# Editing a nanobody against an Anaerolineae zinc-finger domain-containing protein

The target, a zinc-finger domain-containing protein from Anaerolineae (possibly just one domain of it): MSEDCMLNVSQVKKLVRTIVAFRHDEMTCEICFHALDRYVEMTLEGKNAAEAMPLVQSHLQGCTECGEEFQALLEALKAIEDAHEG

The starting binder, a 119-residue nanobody: EVQLLESGGGLVQPGGSLRLSCAASGRTGIILIMAWFRQAPGKERELVSEILLRGKTKYADSVKGRFTISRDNSKNTLYLQMNSLKPEDTAVYYCNALIWQSRPATNYWGQGTLVTVSS

Co-folded model of the target and the binder:
């Protein structure tokens, strides 16, 4: 039992590399939020925000809460600009 | 905590100019709208000018052509350039910001800065 549960050095290195690669690509909700104003501005201008800010786009697709926050912010800005008749 | 601090008020003669500033500090989140309001004695507070996140502006008719609102995003600072001032512009001027820290957005107000236009 104990022999079968031990990881060798190669298995540990592979596990560590997998964890590091995953974390390297991961964006936190806080970092995403700090970029949302720019992301939403590009979206409203008709620019390709997903191409310009791919880590934000990936996070918004993978995080339900941040995706809903983005949609709510986008709707709020549209409503503000629709009400702003100047 | 978000704080708005106005400055630049004072006493000026008719025809003069002043520049108001409003500095936002703390966890400012995403500032959707920044605006100047004013309240003269005995009157209701009124919108003077506003500027949206994307730079679109609006002015009260009474100040069009004389006042210019602007925003420095790098300093989170709002400005109001007031030219050709009239006695009717005498009021306490308030900074207002609609800030999205999470939904829904919340309005924040400064304490005001007094502008007096008098001979």
């Amino acid at each position: 039992m104990s022999e079968d549960c031990m990881l060798n050095v190669s298995q540990v290195k592979k596990l560590v590399r997998t964890i590091v690669a995953f974390r390297h690509d991961e964006m936190t909700c806080e970092i995403c939020f700090h970029a949302l104003d720019r992301y939403v501005e590009m979206t409203l201008e008709g620019k390709n925000a997903a191409e310009a800010m791919p880590l934000v786009q990936s996070h918004l697709q993978g995080c339900t809460e941040c995706g809903e926050e983005f949609q709510a912010l986008l709707e709020a800005l549209k409503a503000i600009e629709d009400a702003h008749e100047g | 905590e978000v704080q708005l601090l106005e400055s630049g008020g004072g006493l000026v003669q008719p025809g003069g100019s002043l520049r108001l500033s409003c500095a936002a500090s703390g966890r400012t989140g995403i500032i959707l709208i920044m605006a100047w309001f004013r309240q003269a004695p005995g009157k209701e507070r009124e919108l003077v000018s506003e500027i949206l996140l994307r730079g679109k502006t609006k002015y009260a008719d009474s100040v069009k052509g004389r006042f210019t609102i602007s925003r420095d995003n790098s300093k989170n600072t709002l400005y109001l350039q007031m030219n050709s001032l009239k006695p009717e512009d005498t009021a306490v001027y308030y900074c207002n910001a609609l800030i999205w820290q999470s939904r829904p957005a919340t309005n924040y107000w400064g304490q005001g800065t007094l502008v007096t236009v008098s001979s």

Numbering is sequential along each chain, with no antibody scheme. The site is mostly helical. It combines a nonpolar patch (target F33, L36, A72, L73, A76, L77 and I80) with acidic residues such as E41, E69 and E81, and includes H84 near the chain's end. All three of the binder's CDR loops reach it.

Nothing here was measured in a lab: both structures and outcomes are computed predictions. Each design is made from the running best, and its edits carry forward only if it comes out ahead.

## Design 1: position 32

The edit is L to M at position 32 in CDR1, where leucine rests against target L77 and I80. On a quick pass, the prediction seems binding-neutral, so the start remains the running best.

Methionine keeps both contacts and adds target A76, while binder K56 gains a salt bridge to target E81. The nonpolar patch appears to accept either side chain.

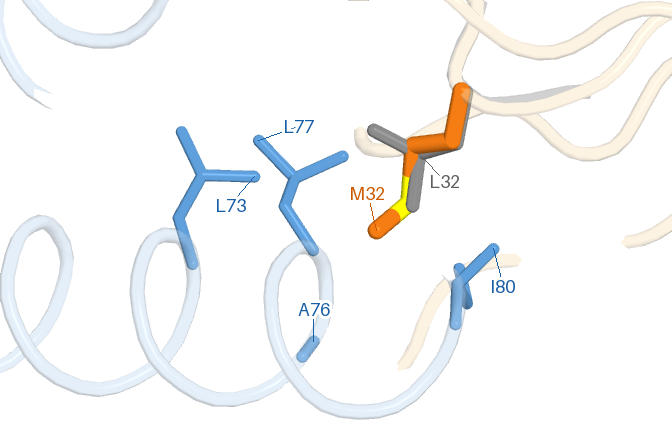
L to M at position 32 beside target L73, A76, L77 and I80, with the old side chain gray, the new one orange and target residues blue. The close-ups each come from a single predicted structure, whose polar contacts are dashed; some don't hold up in repeat predictions, and the text doesn't count them.

## Design 2: positions 27 and 33

CDR1 takes R to D at position 27 and I to Y at position 33. The arginine only grazes target E30, and the isoleucine touches target I80. Predicted target engagement is comparable to the running best, and neither edit is kept.

Neither new residue holds a steady contact, which suggests that the old contacts contribute little.

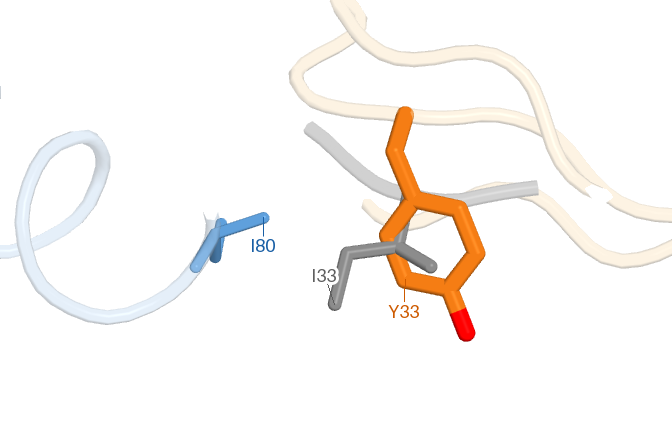
I to Y at position 33, shown with target I80.

## Design 3: position 33

The edit is I to R at position 33, again replacing the isoleucine that touches target I80. Against the target, this makes for a better predicted binder, and it becomes the running best.

The arginine itself has no steady contact. Elsewhere, binder K56 gains a salt bridge to target E81 and binder L98 reaches I80, while binder R103 loses a backbone hydrogen bond to target E69. Positive charge may suit this acidic target, but the contacts don't settle the cause.

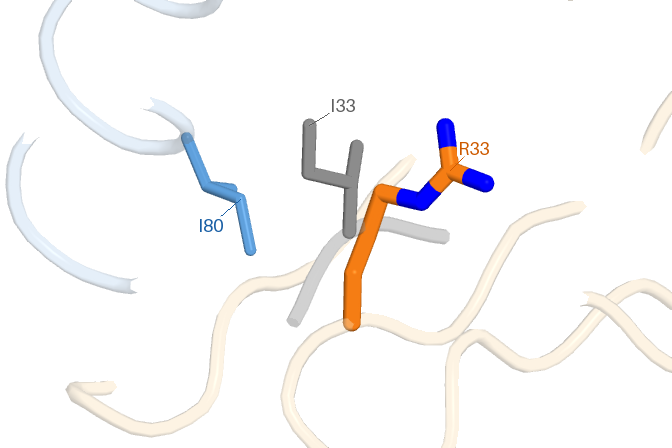
I to R at position 33, shown with target I80.

## Design 4: positions 32 and 104

L to M at position 32 comes with P to Q at position 104 in CDR3. The leucine touches target L77 and I80, and the proline has no steady partner. My guess from the model is that the pair strengthens binding, and both edits carry forward.

M32 adds target A76, while Q104 stays off the interface. Binder R54 now reaches target E45, and framework K75 forms a salt bridge with target E41. Methionine alone was neutral in design 1, so the gain could come from Q104 or from the combination, including the earlier R33.

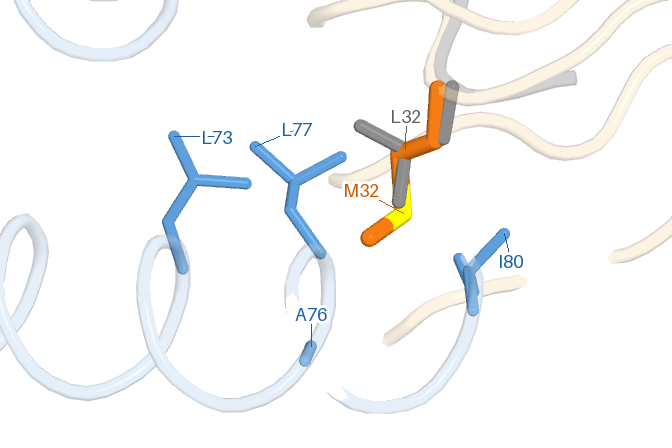
L to M at position 32 among target L73, A76, L77 and I80.

## Design 5: positions 52 and 54

CDR2 takes L to I at position 52 and R to K at position 54. The leucine touches target I80, E81 and H84. The arginine lies against target L44 and E45, hydrogen-bonds to the L44 backbone and forms a salt bridge with E81. Following these edits, the modelled complex shows impaired binding.

I52 loses I80. K54 keeps the salt bridge but loses the hydrogen bond and E45. Preserving nonpolar character and charge apparently isn't enough, though either edit could be responsible.

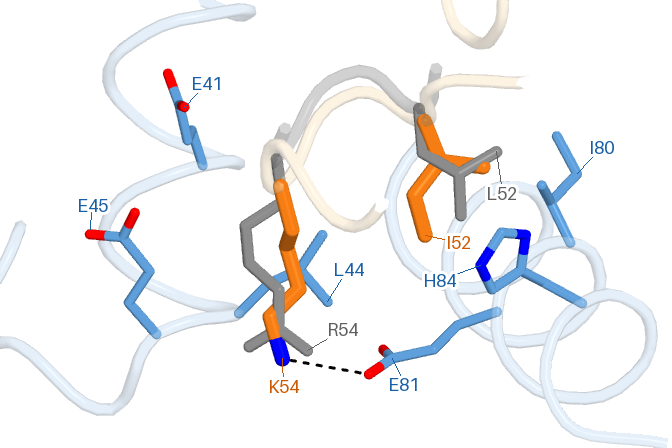
R to K at position 54 and L to I at position 52, with target L44, E45, I80, E81 and H84.

## Design 6: positions 50 and 52

The edits are E to I at position 50 and L to G at position 52. The glutamate hydrogen-bonds to target H84, and the leucine spans target I80, E81 and H84. Together they render the binder far less sticky in the prediction.

I50 still touches H84 but cannot hydrogen-bond through its side chain, and G52 has no steady contact. Binder K56 also loses E81 and H84. The likely cost is a dismantled cradle around the histidine.

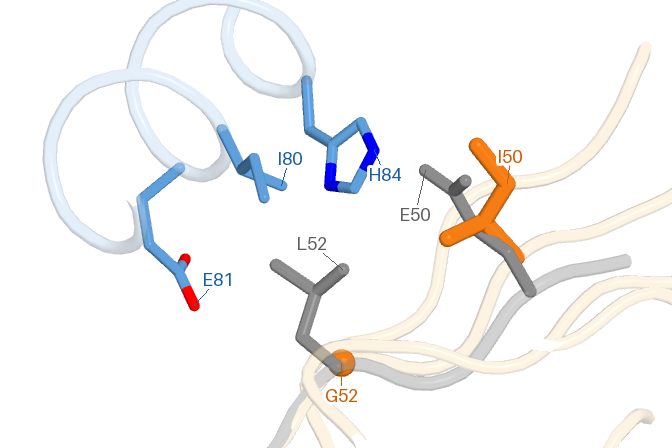
L to G at position 52 and E to I at position 50, with target I80, E81 and H84.

## Design 7: positions 57, 98, 102 and 106

The edits are T to I at position 57, L to N at position 98, S to N at position 102 and T to Y at position 106. T57 makes a backbone hydrogen bond to target H84, L98 touches target I80, S102 brushes target E69, and T106 has no steady contact. At first pass, the set seems to help predicted binding, giving a new running best.

None of the new residues makes more than a glancing contact. However, binder M32 now reaches target L73 and binder R33 settles against I80. CDR1 may be better seated, but no single edit can take the credit.

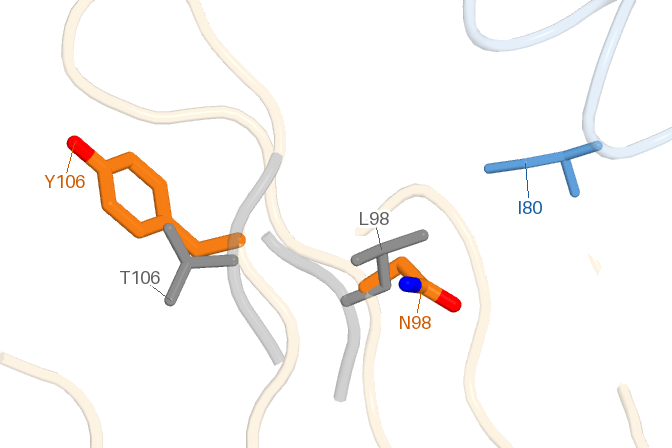
L to N at position 98 and T to Y at position 106, with target I80.

## Design 8: position 58

The edit is K to H at position 58. The lysine lies along target H84 and hydrogen-bonds to its backbone. Modelled engagement is greatly reduced relative to the running best.

Histidine still touches H84 but loses the hydrogen bond, and binder L52 and K56 both lose H84. A shorter, mostly neutral ring probably cannot replace lysine's long reach and charged tip.

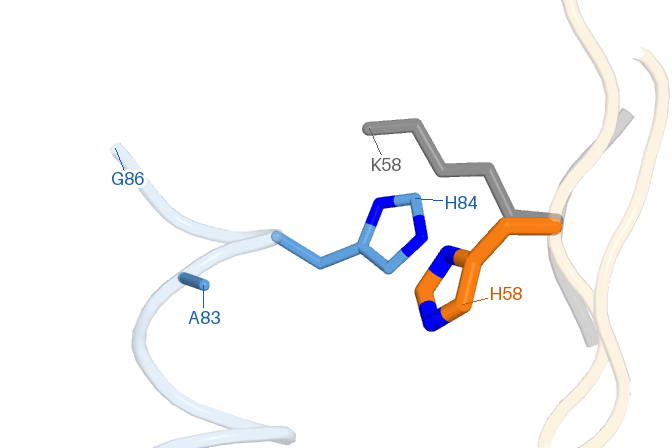
K to H at position 58, with target A83, H84 and G86.

## Design 9: position 52

The edit is L to R at position 52, where leucine touches target I80, E81 and H84. This makes for a much worse predicted binder.

Arginine keeps only E81. Binder R33 also loses I80, and binder K56 loses H84. Despite the nearby acid, this spot seems to need leucine's particular nonpolar shape more than a complementary charge.

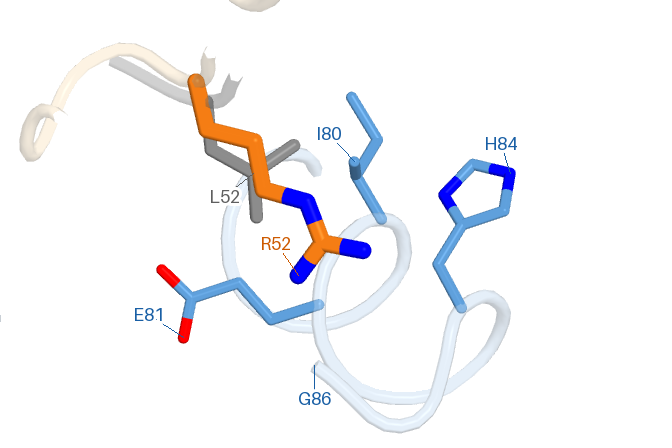
L to R at position 52, with target I80, E81, H84 and G86.

## Design 10: position 56

The edit is K to R at position 56. The lysine forms salt bridges with target E81 and E85 and leans on H84. Going by the prediction, my guess is that this weakens binding.

Arginine keeps the E85 bridge but trades the E81 bridge for a hydrogen bond to that residue's backbone. It loses H84, as do binder L52 and K58. Its broader tip may disturb this closely fitted cluster.

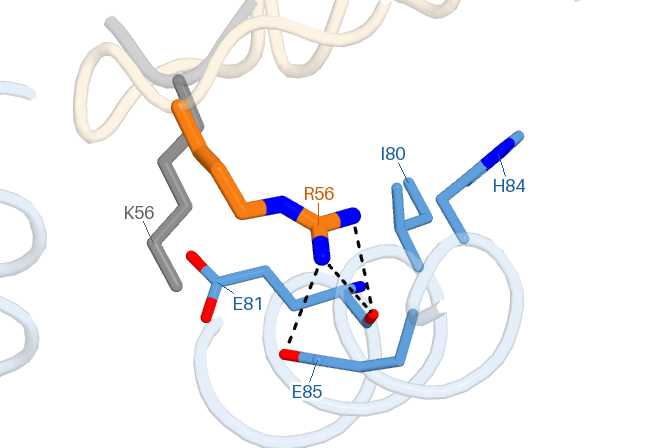
K to R at position 56, with target I80, E81, H84 and E85.

## Design 11: positions 29, 30, 32 and 100

The edits are G to L at position 29, I to W at position 30, M to L at position 32 and W to L at position 100. G29 skims target F33, I30 touches target F33, L36 and D37, and M32 covers target L73, A76, L77 and I80. W100 spans target F33, E69, A72, L73 and A76, hydrogen-bonding to E69. Afterward, the complex shows severely impaired binding in the model.

L100 keeps only A72, L73 and A76, and L32 loses L73. W30 picks up L73 and a hydrogen bond to E69, but none of the four residues now touches F33. Uncovering that ring is one plausible cost, and binder R54 also loses its E81 salt bridge.

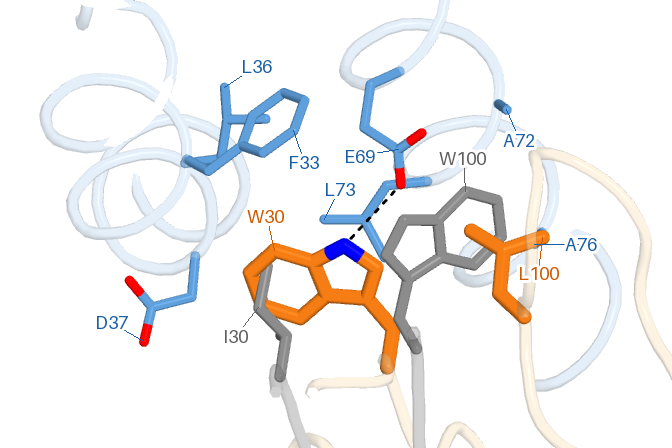
W to L at position 100 and I to W at position 30, with target F33, L36, D37, E69, A72, L73 and A76.

## Design 12: positions 29, 54, 57 and 100

The edits are G to A at position 29, R to I at position 54, I to T at position 57 and W to F at position 100. G29 and I57 brush target F33 and H84, respectively. R54 engages target L44, E45 and E81, while W100 covers the nonpolar patch and hydrogen-bonds to target E69. The set leaves the binder much less sticky, as computed.

A29 and T57 stay marginal. I54 touches target E41 and L44 without polar bonds, and F100 loses F33, A76 and the hydrogen bond. These two are the likelier causes, though neither is isolated.

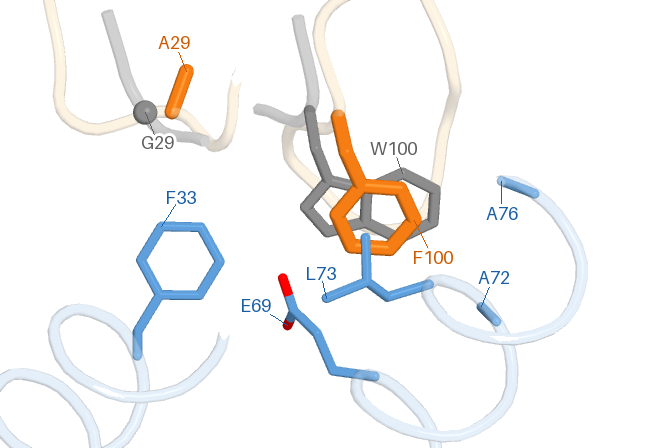
W to F at position 100 and G to A at position 29, with target F33, E69, A72, L73 and A76.

## Design 13: position 29

The edit is G to S at position 29, where glycine skims target F33. A quick look at the prediction suggests no real change in binding, so the running best stands.

Serine is just as peripheral, although binder T28 now touches F33 and binder N98 touches target I80. There seems to be room here for a small side chain.

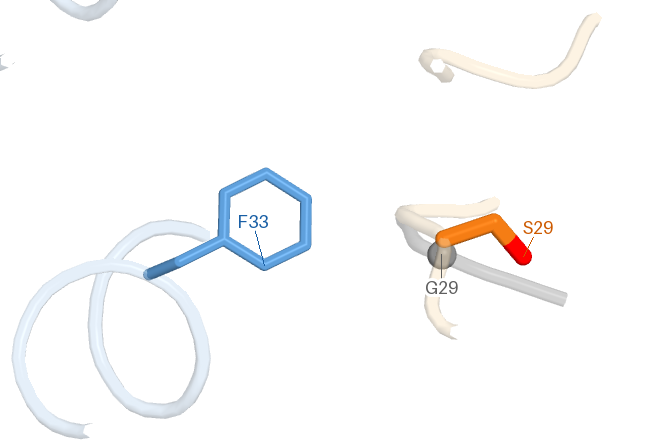
G to S at position 29, beside target F33.

## Design 14: positions 30, 33, 53 and 100

The edits are I to V at position 30, R to Y at position 33, L to K at position 53 and W to D at position 100. I30 touches target F33, L36 and D37, R33 touches target I80, and L53 touches target L77. W100 stretches from target F33 to E69 and A76. Predicted engagement falls far below the running best.

The model cannot place this binder reliably, so its contacts are unknown. Putting charges against the nonpolar patch, including an aspartate near acidic E69, is a plausible cause.

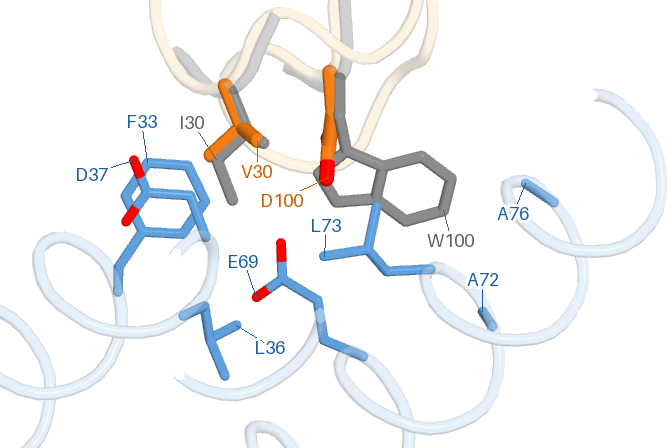
W to D at position 100 and I to V at position 30, laid onto the earlier design's pose with target F33, L36, E69 and L73.

## Design 15: positions 30 and 50

The edits are I to V at position 30 and E to D at position 50, each removing one carbon. I30 touches target F33, L36 and D37, while E50 rests against target H84 and hydrogen-bonds to it. The pair makes for a far worse binder in the model.

V30 trades L36 for target L73. D50 keeps the hydrogen bond but loses the close packing. Side-chain length probably matters at one or both positions, though these small shifts hardly explain so large a drop.

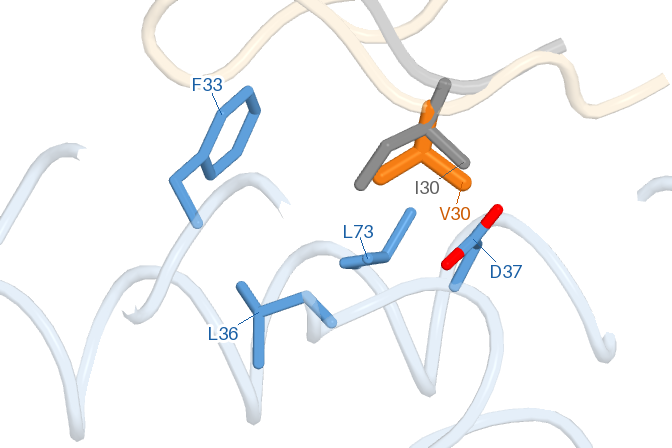
I to V at position 30, with target F33, L36, D37 and L73.

## Design 16: positions 32, 33, 52 and 54

The edits are M to I at position 32, R to G at position 33, L to F at position 52 and R to I at position 54. M32 covers target L73, A76, L77 and I80, and R33 also meets I80. L52 touches target I80, E81 and H84, while R54 bonds to target L44 and E81. My reading of the prediction is that binding weakens sharply.

I32 keeps only L77, G33 has no steady contact, F52 loses E81, and I54 makes neither polar bond. The damage probably reflects several of these losses together.

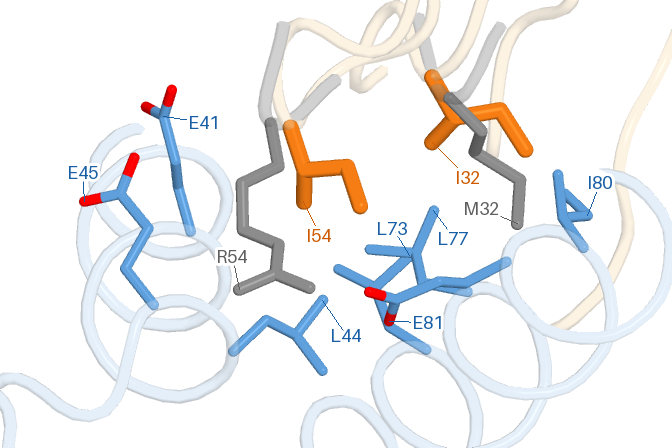
R to I at position 54 and M to I at position 32, with target L44, E45, L73, L77, I80 and E81.

## Design 17: positions 29, 52, 57 and 103

The edits are G to R at position 29, L to H at position 52, I to F at position 57 and R to T at position 103. G29 and I57 graze target F33 and H84, respectively, and L52 sits against target I80, E81 and H84. R103 forms a salt bridge with target E69 and hydrogen-bonds to the backbone of target E65. With these edits, modelled binding is heavily impaired.

No dependable binding arrangement emerges. Replacing L52 is a suspect, given the earlier designs, as is removing the charge at position 103.

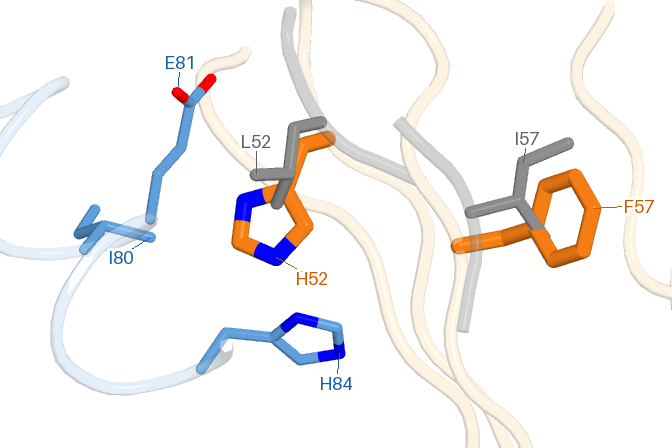
L to H at position 52 and I to F at position 57, with target I80, E81 and H84.

## Design 18: position 103

The edit is R to K at position 103, where arginine pairs with target E69 and bonds to the backbone of target E65. This renders the binder no more or less sticky in the prediction, and the edit is not kept.

Lysine still touches E69 but forms its salt bridge with E65. With several acids nearby, either long, positive side chain can apparently find a partner.

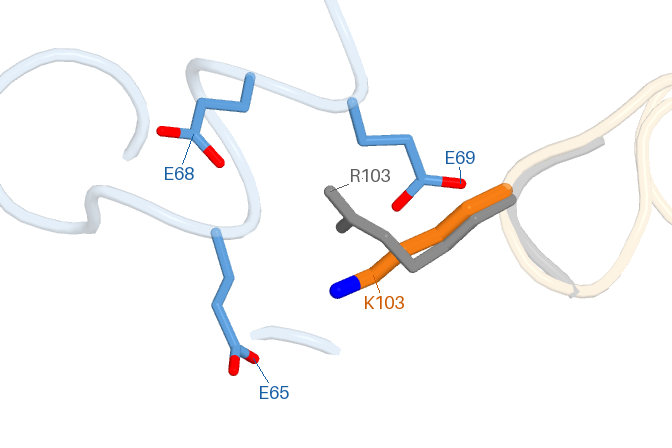
R to K at position 103, with target E65, E68 and E69.

## What this target wants from a binder

The overall best is design 7, with a confidently modelled interface and far better predicted binding than the start. It carries M32, R33, I57, N98, N102, Q104 and Y106.

Its sequence: EVQLLESGGGLVQPGGSLRLSCAASGRTGIIMRMAWFRQAPGKERELVSEILLRGKIKYADSVKGRFTISRDNSKNTLYLQMNSLKPEDTAVYYCNANIWQNRQAYNYWGQGTLVTVSS

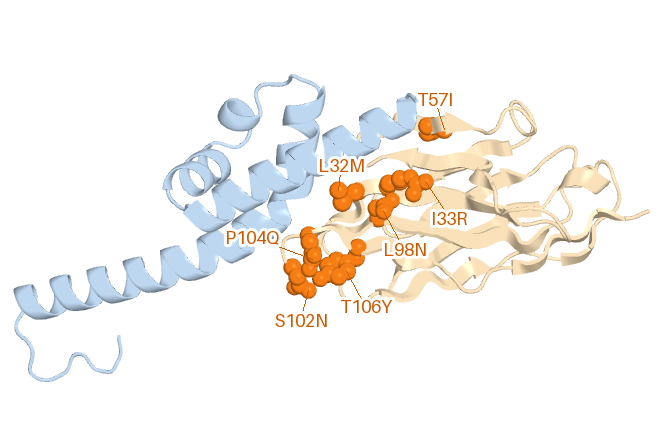
The whole final complex, with the target pale blue, the binder pale orange and side chains that differ from the start as orange spheres.

The predictions favor broad nonpolar coverage of the target's patch from F33 to I80, supplied by binder I30, M32, L53 and W100. Leucine also serves at position 32. Tryptophan at position 100 adds a hydrogen bond to target E69, and every design replacing it fares far worse, although always alongside other edits.

Around target E81, H84 and E85, the predictions favor a precise fit: binder E50 to hydrogen-bond to the histidine, L52 for nonpolar packing, and lysines at positions 56 and 58. Single edits support the last three. Binder R54 links target L44 and E81, arginine beats isoleucine at position 33, and position 103 accepts arginine or lysine opposite the acidic E65 and E69.

The changes to avoid, according to these predictions, are replacing L52, shrinking W100, putting charges against the nonpolar patch, and treating similar side chains as interchangeable around target H84.